Designing a minibinder against cytochrome c

The target is a cytochrome c from Pseudomonadota, possibly a single domain of a larger protein. Cytochromes c are heme proteins best known for carrying electrons.

Target sequence: MKVKALALMAALFAGQALAEDHRQLATLPPAAKEALREEMLGNLLAINEILTLMAAGKVKEAGQLAETTLGQSAQGKHRDKPFDARPGPHMPPAMHGIGNDGHVAASEFARAAIRGDREQALALLPKLTSACVACHYSYRTR

The binder is a 65-residue minibinder whose three helices and one connecting loop face the target.

Starting sequence: SKLSDMDIDDLVQMYMHYMKHHYGDEGDADYDELKSYIKSVLKDPDLLEALEEQMRDYYENYLKQ

Backbone model:
Amino acid sequence: MKVKALALMAALFAGQALAEDHRQLATLPPAAKEALREEMLGNLLAINEILTLMAAGKVKEAGQLAETTLGQSAQGKHRDKPFDARPGPHMPPAMHGIGNDGHVAASEFARAAIRGDREQALALLPKLTSACVACHYSYRTR
Amino acid sequence: SKLSDMDIDDLVQMYMHYMKHHYGDEGDADYDELKSYIKSVLKDPDLLEALEEQMRDYYENYLKQ
């Protein structure tokens, strides 16, 4: 039945629209959005390298990498950019706050790892990755 | 929009205070750079809408002072 098939197709299409992304849009200037994309790629690479070092027993090196790439020491990396190219100032304050929590958690991991305390460093990793999940589950830039 | 009705220099000064309050040093920039940015926001409906949403509570509290 052509009419029933068209109604079914319309219902399926409407269902896809209702299942759309419910994350809050963070509207950033284009240059800030590009800088954020580059930072997110760098963060994924950093997490992979940290895990690789931890698995190899290189706990102190993992901590040093974490502090420089993800920790509070990394928070100034966009200060040389024009204002409209800095991601942080254009985020909703709550989204920016999650990012700050992630930097703090990364420094907490780094301090334990730099001490060589493998068990404590591993125990702190979920706090760091939870900040990543909180932001990526709640916000979108497009 | 409420922000587009403000005097441009008043809006930029309010924006400077907002940036310092929420973002600290990350929000620091020269007045002329911020004014140029704000002028570009006023011409971009999507950026303006986002800024109005983000600043809504701050704008209301700023007017009370």
């Amino acid at each position: 039945m052509k009419v029933k098939a068209l109604a079914l197709m319309a219902a399926l299409f409407a269902g896809q629209a209702l299942a759309e992304d419910h994350r809050q849009l963070a509207t950033l200037p284009p240059a800030a959005k590009e800088a954020l994309r580059e930072e997110m790629l760098g963060n994924l690479l950093a997490i992979n390298e940290i895990l690789t070092l931890m698995a190899a027993g290189k706990v102190k090196e993992a901590g040093q990498l974490a502090e420089t790439t993800l920790g509070q020491s990394a928070q100034g990396k966009h200060r040389d950019k024009p204002f409209d190219a800095r991601p942080g100032p254009h985020m909703p304050p709550a989204m920016h706050g999650i990012g700050n929590d992630g930097h703090v958690a990364a420094s907490e991991f780094a301090r334990a790892a730099i001490r060589g305390d493998r068990e404590q460093a591993l125990a702190l990793l979920p706090k760091l990755t939870s900040a990543c999940v909180a932001c990526h589950y709640s916000y979108r830039t497009r | 929009s409420k922000l587009s009705d403000m005097d441009i220099d008043d809006l930029v000064q309010m924006y400077m205070h907002y940036m310092k309050h929420h973002y600290g040093d990350e929000g620091d920039a020269d007045y002329d750079e911020l004014k140029s940015y704000i002028k570009s926001v006023l011409k971009d409906p999507d950026l303006l809408e986002a800024l109005e949403e983000q600043m809504r509570d701050y704008y209301e509290n700023y007017l009370k002072q």

The site takes in the target's helical residues F83, D84, G88, P89, H90, P93 and H96, along with loop residues T27, P29, R86, M91 and P92. Every structure and outcome here is computed, and none comes from a measurement. Each trial makes one swap in the template, meaning the best design so far, and is compared with it. Swaps always refer to binder positions.

Q: What does Q54E do in the binder's third helix?

A: Q54E ranks far lower. The original glutamine hydrogen-bonds to the backbone of target H90 and rests against P92, while the variant has no reliable pose in which to read contacts. Glutamate has nearly the same shape, but it is charged and cannot donate a hydrogen bond, so this spot may need a donor. The starting design remains the template.

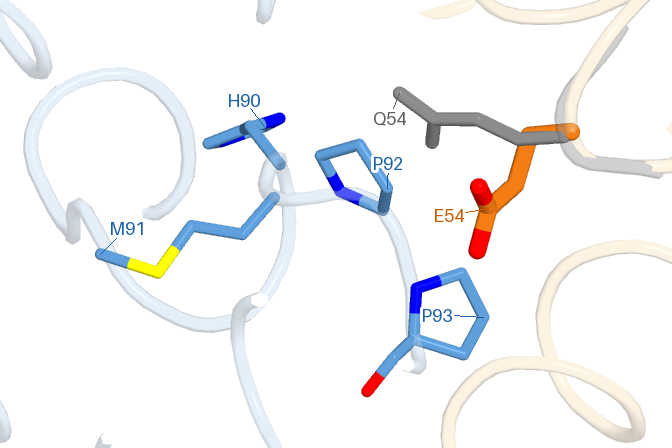
Q54E laid onto the earlier design's pose near target H90, M91, P92 and P93, with the old side chain gray, the new one orange and the target's residues blue. In every panel, a dashed line is a polar contact in that particular model; the text follows the consensus of the predictions, so the two can differ.

Q: How does M19Q fare in the first helix?

A: M19Q is a better predicted binder. Methionine lies against target F83. Glutamine keeps that contact, reaches P89 as well and hydrogen-bonds to its backbone. Proline has no backbone NH, so the partner is presumably its carbonyl oxygen, which an amide can satisfy and methionine cannot. M19Q joins the template.

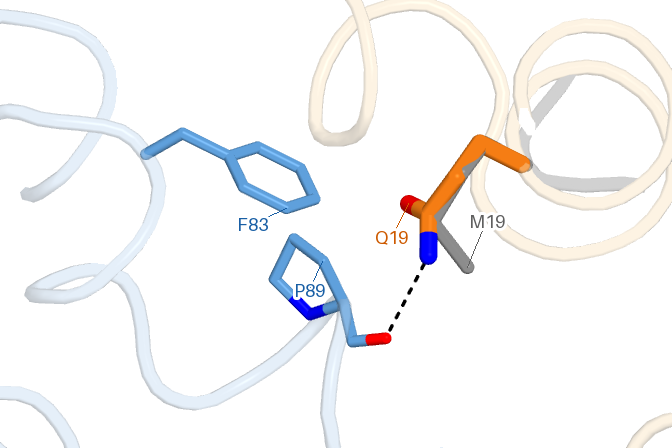
M19Q beside target F83 and P89.

Q: What happens with E33N in the second helix?

A: Predicted affinity decreases sharply with E33N. Glutamate both leans on target F83 and hydrogen-bonds to its backbone, whereas asparagine makes no lasting contact with the target. It is one carbon shorter and uncharged, and either difference could matter. E33 stays.

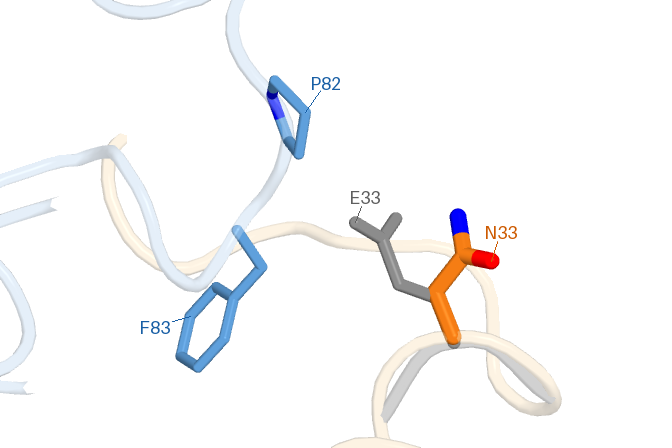
E33N beside target P82 and F83.

Q: And D28H, in the loop between the first two helices?

A: D28H ranks about level with the template. Both residues hydrogen-bond to target R86 through the binder's backbone. An aspartate near an arginine might suggest a salt bridge, but this link uses main-chain atoms that histidine supplies equally well. The template keeps D28.

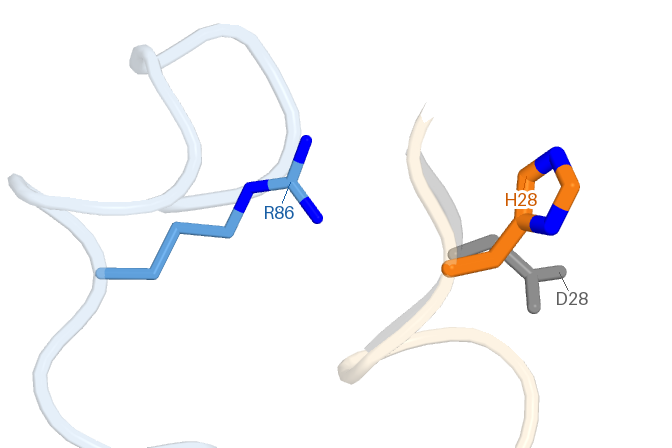
D28H beside target R86.

Q: What does Q54N do in the third helix?

A: Predicted affinity increases with Q54N. In the current template, glutamine's only steady contact is its hydrogen bond to the backbone of target H90. Asparagine preserves the bond and also settles against P92 and P93. The shorter amide seems to fit more snugly beside the proline rings while retaining the donor that glutamate lacks. The template now carries M19Q+Q54N.

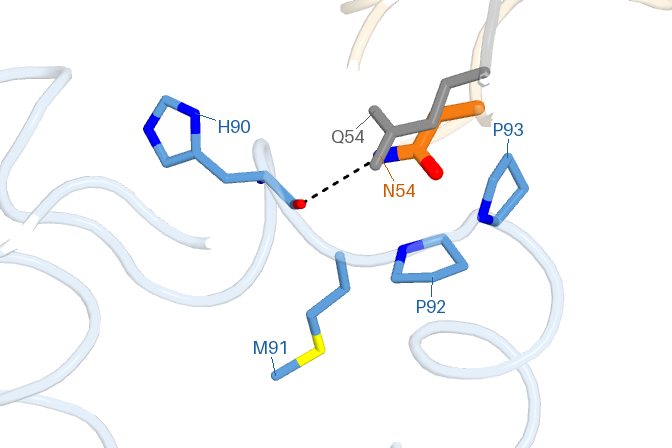
Q54N beside target H90, M91, P92 and P93.

Q: How does the loop respond to G27E?

A: G27E is a poorer predicted binder. Glycine only grazes target F83, R86 and P89. Glutamate does sit against P89, but binder E26 loses its own contact there, and the backbone hydrogen bonds from E26 and D28 to target R86 disappear. Glycine can adopt backbone angles that other residues find costly, so it probably lets the loop take the shape that meets R86. G27 is retained.

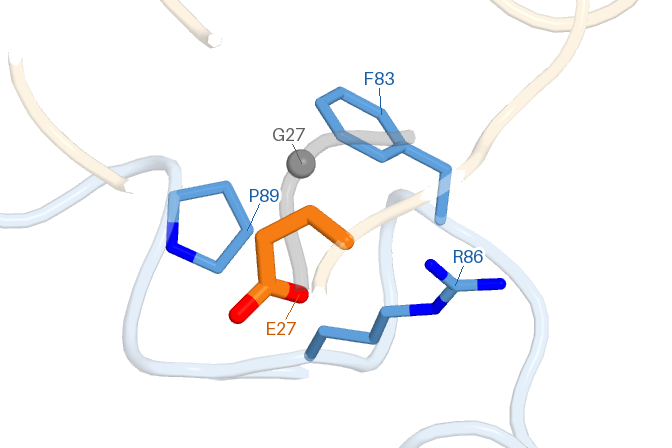
G27E beside target F83, R86 and P89.

Q: What comes of Y23F in the first helix?

A: Y23F leaves predicted affinity essentially unchanged. Tyrosine lies across target G88, P89 and H96 and hydrogen-bonds to the backbone of M91. Phenylalanine, lacking the hydroxyl, drops the bond but covers the same residues. The ring appears to do most of the work, perhaps because the hydroxyl gains little by trading water for the target. Y23 stays in the template.

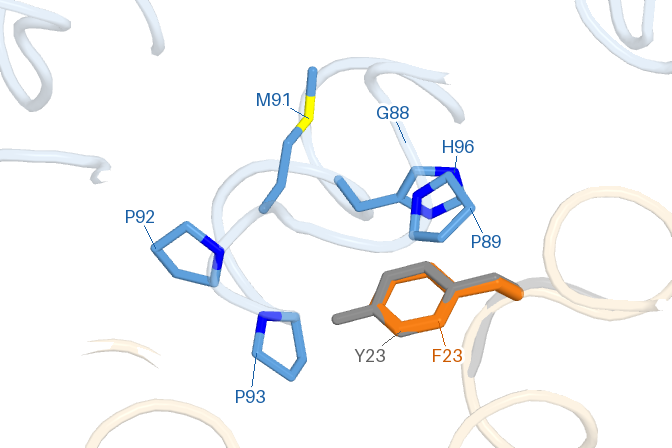
Y23F beside target G88, P89, M91, P92, P93 and H96.

Q: What is the effect of A29F in the loop?

A: A29F ranks far below the template. Alanine and phenylalanine both touch target F83, so the contacts alone do not explain the drop. Binder Y15, Q19, E33, L34 and Y37 already surround that ring, and there may be too little room for another large side chain. The swap is dropped.

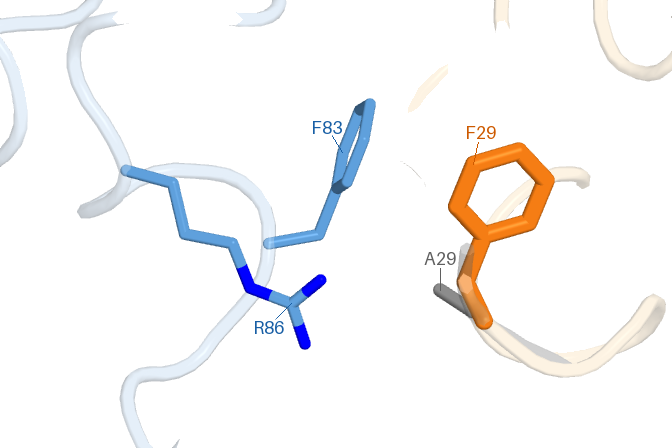
A29F beside target F83 and R86.

Q: How does E49A play out in the third helix?

A: Predicted affinity holds about steady with E49A. Neither residue makes a persistent contact with the target. Alanine suits a helix, and removing a charge outside the interface apparently matters little here. The template is unchanged.

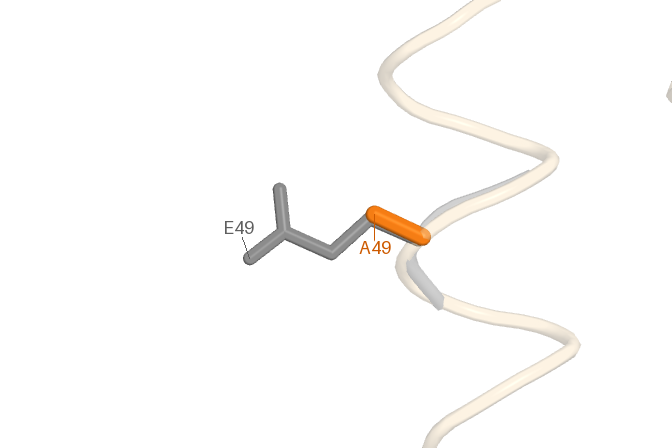
E49A, with no target residue close enough to be drawn.

Q: What about E26R, a charge reversal in the loop?

A: E26R is a poorer predicted binder. The backbone hydrogen bond to target R86 survives, and arginine adds a hydrogen bond to N100, but glutamate's contact with P89 is gone. The new bond may not make up for that packing, and a positive charge near R86 could also be unfavorable. E26 remains.

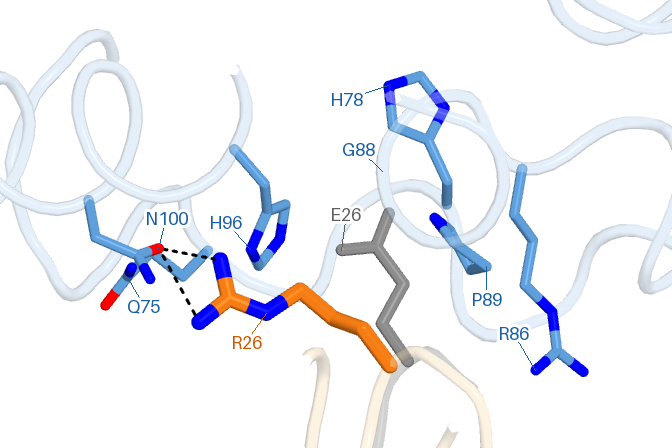
E26R among target Q75, H78, R86, G88, P89, H96 and N100.

Q: How does Q19Y compare in the first helix?

A: Q19Y ranks lower. Tyrosine still touches target F83 and P89 but forms no hydrogen bond to the P89 backbone. Elsewhere, the backbone of binder H22 gains a bond to target H96, and binder E26 meets G88 and H96, without rescuing the design. Methionine also lacks the bond to P89 and also trails glutamine, which suggests that the amide's bond is valuable. Q19 is kept.

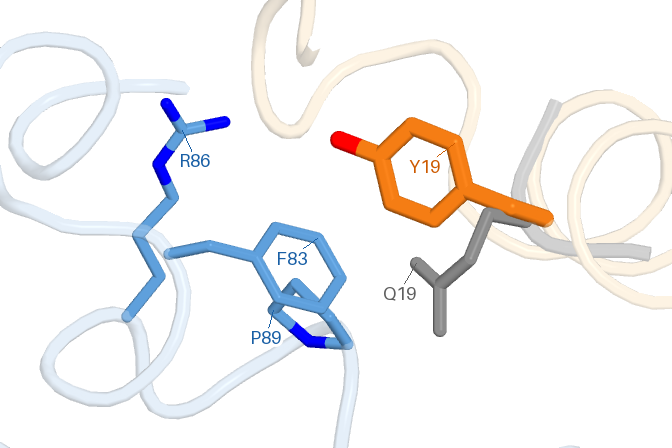
Q19Y beside target F83, R86 and P89.

Q: What does Y15W do, one helical turn away?

A: Predicted affinity decreases steeply with Y15W. Tryptophan contacts target F83 just as tyrosine does, but binder Q19 stops packing against P89 and binder A29 comes away from F83. The larger ring system probably pushes its neighbors out of position. The template keeps Y15.

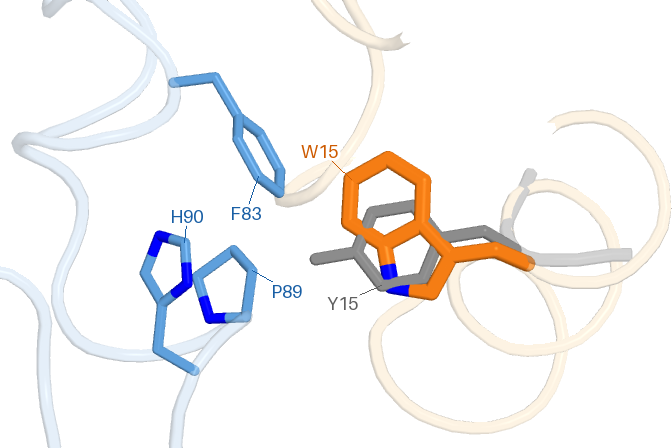
Y15W beside target F83, P89 and H90.

Q: What happens with D28V in the loop?

A: D28V ranks about the same as the template. The hydrogen bond from the binder's backbone to target R86 persists. Acidic, aromatic and branched nonpolar side chains all give similar results here, as expected if the main chain is what counts. D28 stays.

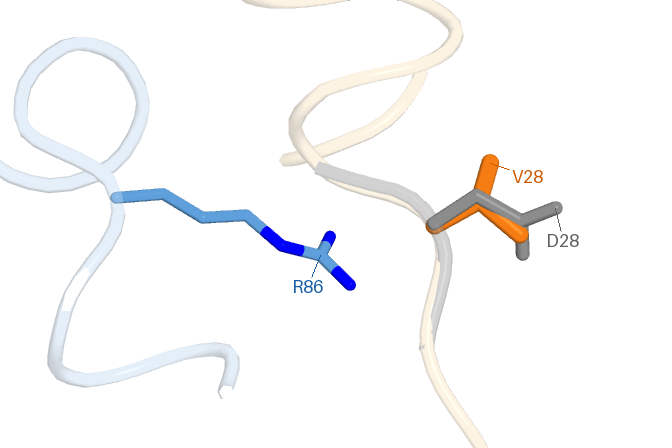
D28V beside target R86.

Q: How does Y23E fare in the first helix?

A: Y23E is a poorer predicted binder. Glutamate still reaches target G88, P89 and H96, and it trades the hydrogen bond to the M91 backbone for one to H96. Binder E26 picks up contact with target G76 and bonds to the backbones of K77 and H78, while binder N54 leaves P92. Since phenylalanine gives up the M91 bond at no clear cost, the likelier problem is replacing a broad ring with a narrow, charged side chain. Y23 is retained.

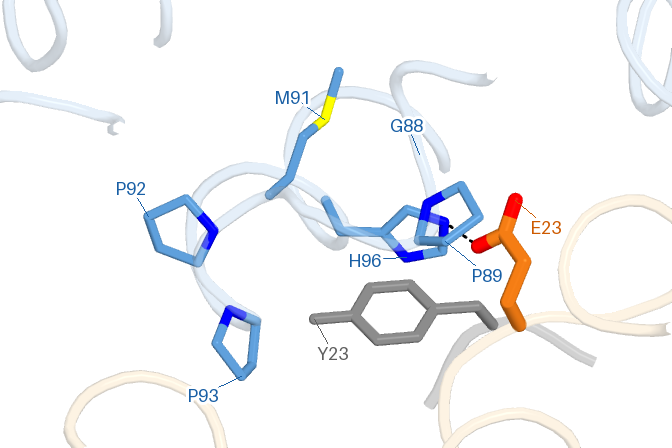
Y23E beside target G88, P89, M91, P92, P93 and H96.

Q: What comes of A29N in the loop?

A: Predicted affinity decreases with A29N. Asparagine keeps alanine's contact with target F83 and adds a hydrogen bond to R86, but the backbones of binder E26 and D28 both lose their bonds to that arginine. The larger side chain may displace the loop or draw R86 away from it. The swap is not carried forward.

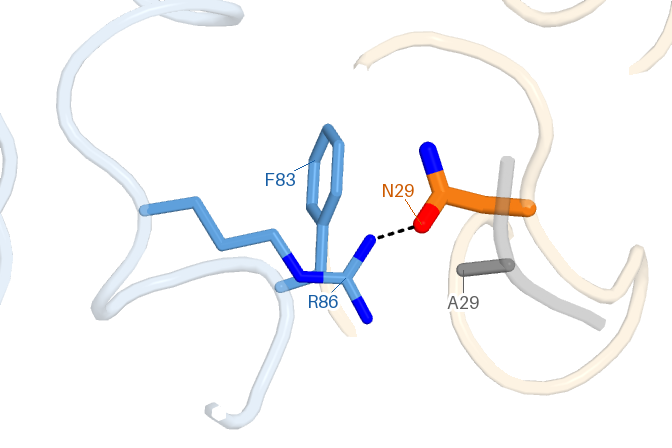
A29N beside target F83 and R86.

Q: And A29I at the same position?

A: A29I ranks lower. Isoleucine touches target F83 as alanine does, and binder Y23 gains a contact with P93, so no lost contact accounts for the result. Aromatic, polar and aliphatic replacements all trail alanine, with the bulkiest faring worst, which points to size as the limit. A29 stays.

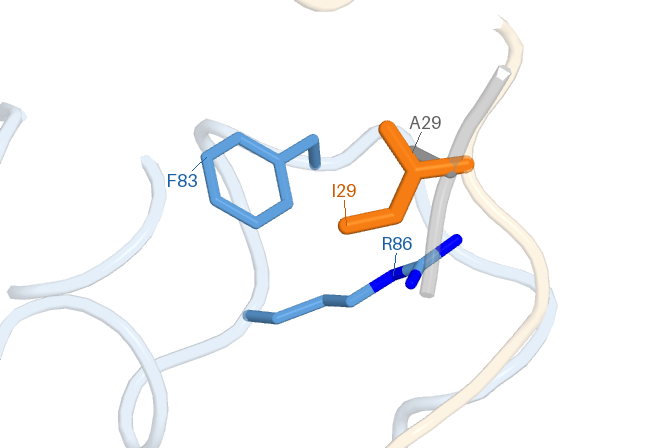
A29I beside target F83 and R86.

Q: What is the effect of Y15R in the first helix?

A: Y15R is a much poorer predicted binder. Arginine gives up tyrosine's packing against target F83 and hydrogen-bonds to the P89 backbone instead. Binder Q19 loses both its bond to P89 and its packing there, and binder N54 slips off P92. Arginine seems to take over Q19's partner while leaving F83 less covered. Together with Y15W, this suggests the position needs a ring of about tyrosine's size, and Y15 remains.

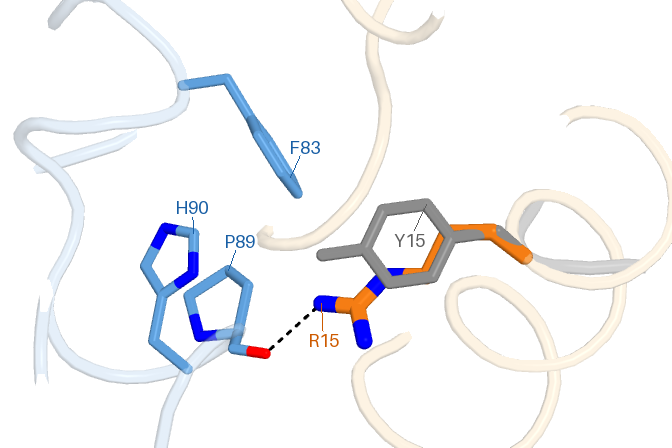
Y15R beside target F83, P89 and H90.

Q: How does N54R compare in the third helix?

A: Predicted affinity decreases with N54R. Arginine keeps the hydrogen bond to the backbone of target H90, but it lies against H90 in place of P92 and P93. Binder Q19 also stops packing against F83 and P89. A donor alone is apparently not enough, and a long, charged one may shift how the binder sits. The template keeps N54.

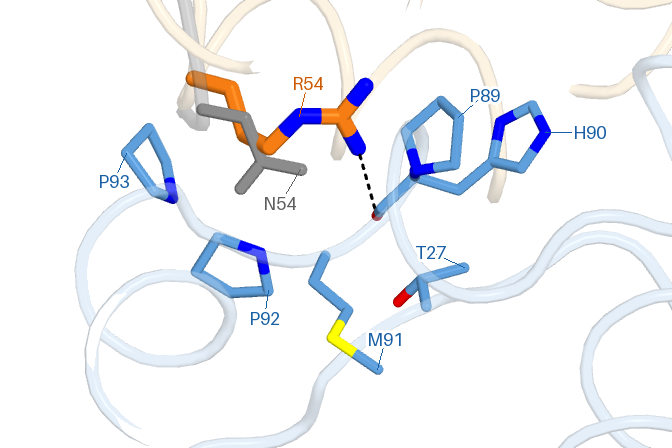
N54R among target T27, P89, H90, M91, P92 and P93.

Q: What does H22F do in the first helix?

A: H22F makes little difference to predicted affinity. Histidine and phenylalanine both rest on target P93. A flat ring is a common partner for proline, and either one seems to serve here. H22 stays.

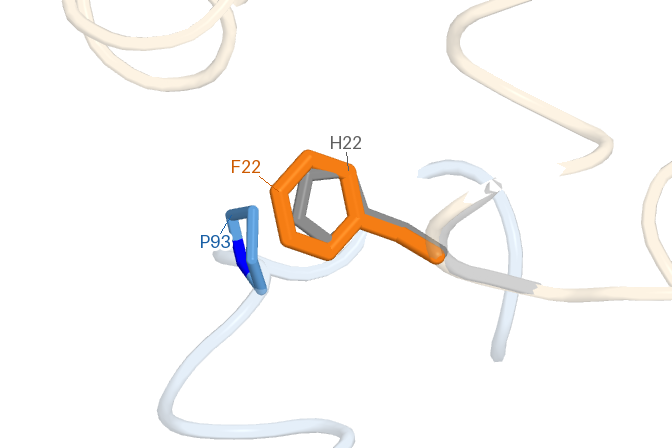
H22F beside target P93.

The best design overall carries M19Q+Q54N. It ranks far higher than the starting design, and its interface is predicted with confidence.

Final sequence: SKLSDMDIDDLVQMYMHYQKHHYGDEGDADYDELKSYIKSVLKDPDLLEALEENMRDYYENYLKQ

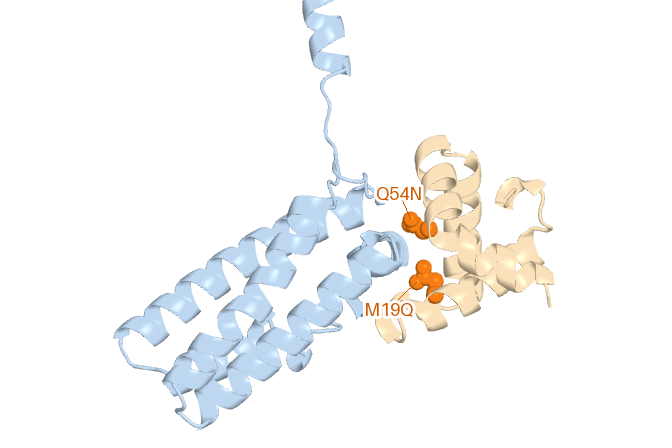
The whole final complex, with the target pale blue, the binder pale orange and the side chains that differ from the start as orange spheres.

The predictions favor a binder that closely surrounds target F83 and offers neutral amides to the backbone at P89 and H90. Around F83, that means tyrosine at binder position 15, a small alanine at 29 and glutamate at 33. Glutamine at 19 bridges F83 and P89, and asparagine at 54 bonds to H90 while fitting against P92 and P93. Binder Y37 meets target P29, F83, D84 and H90, while L34, L47 and A50 touch F83, P29 and T27 respectively, though no trial tests these positions.

The models also favor an aromatic ring at binder position 23, over target G88, P89 and H96, and a loop whose backbone can reach R86, with glutamate at 26 and glycine at 27. Positions 22, 28 and 49 tolerate the swaps tried. The changes they disfavor are extra bulk at 15, 19 or 29, a charge at 15, 23 or 54, arginine at 26, glutamate at 27 and asparagine at 33. On this target, a new hydrogen bond tends to improve predicted binding only when the surrounding contacts stay in place.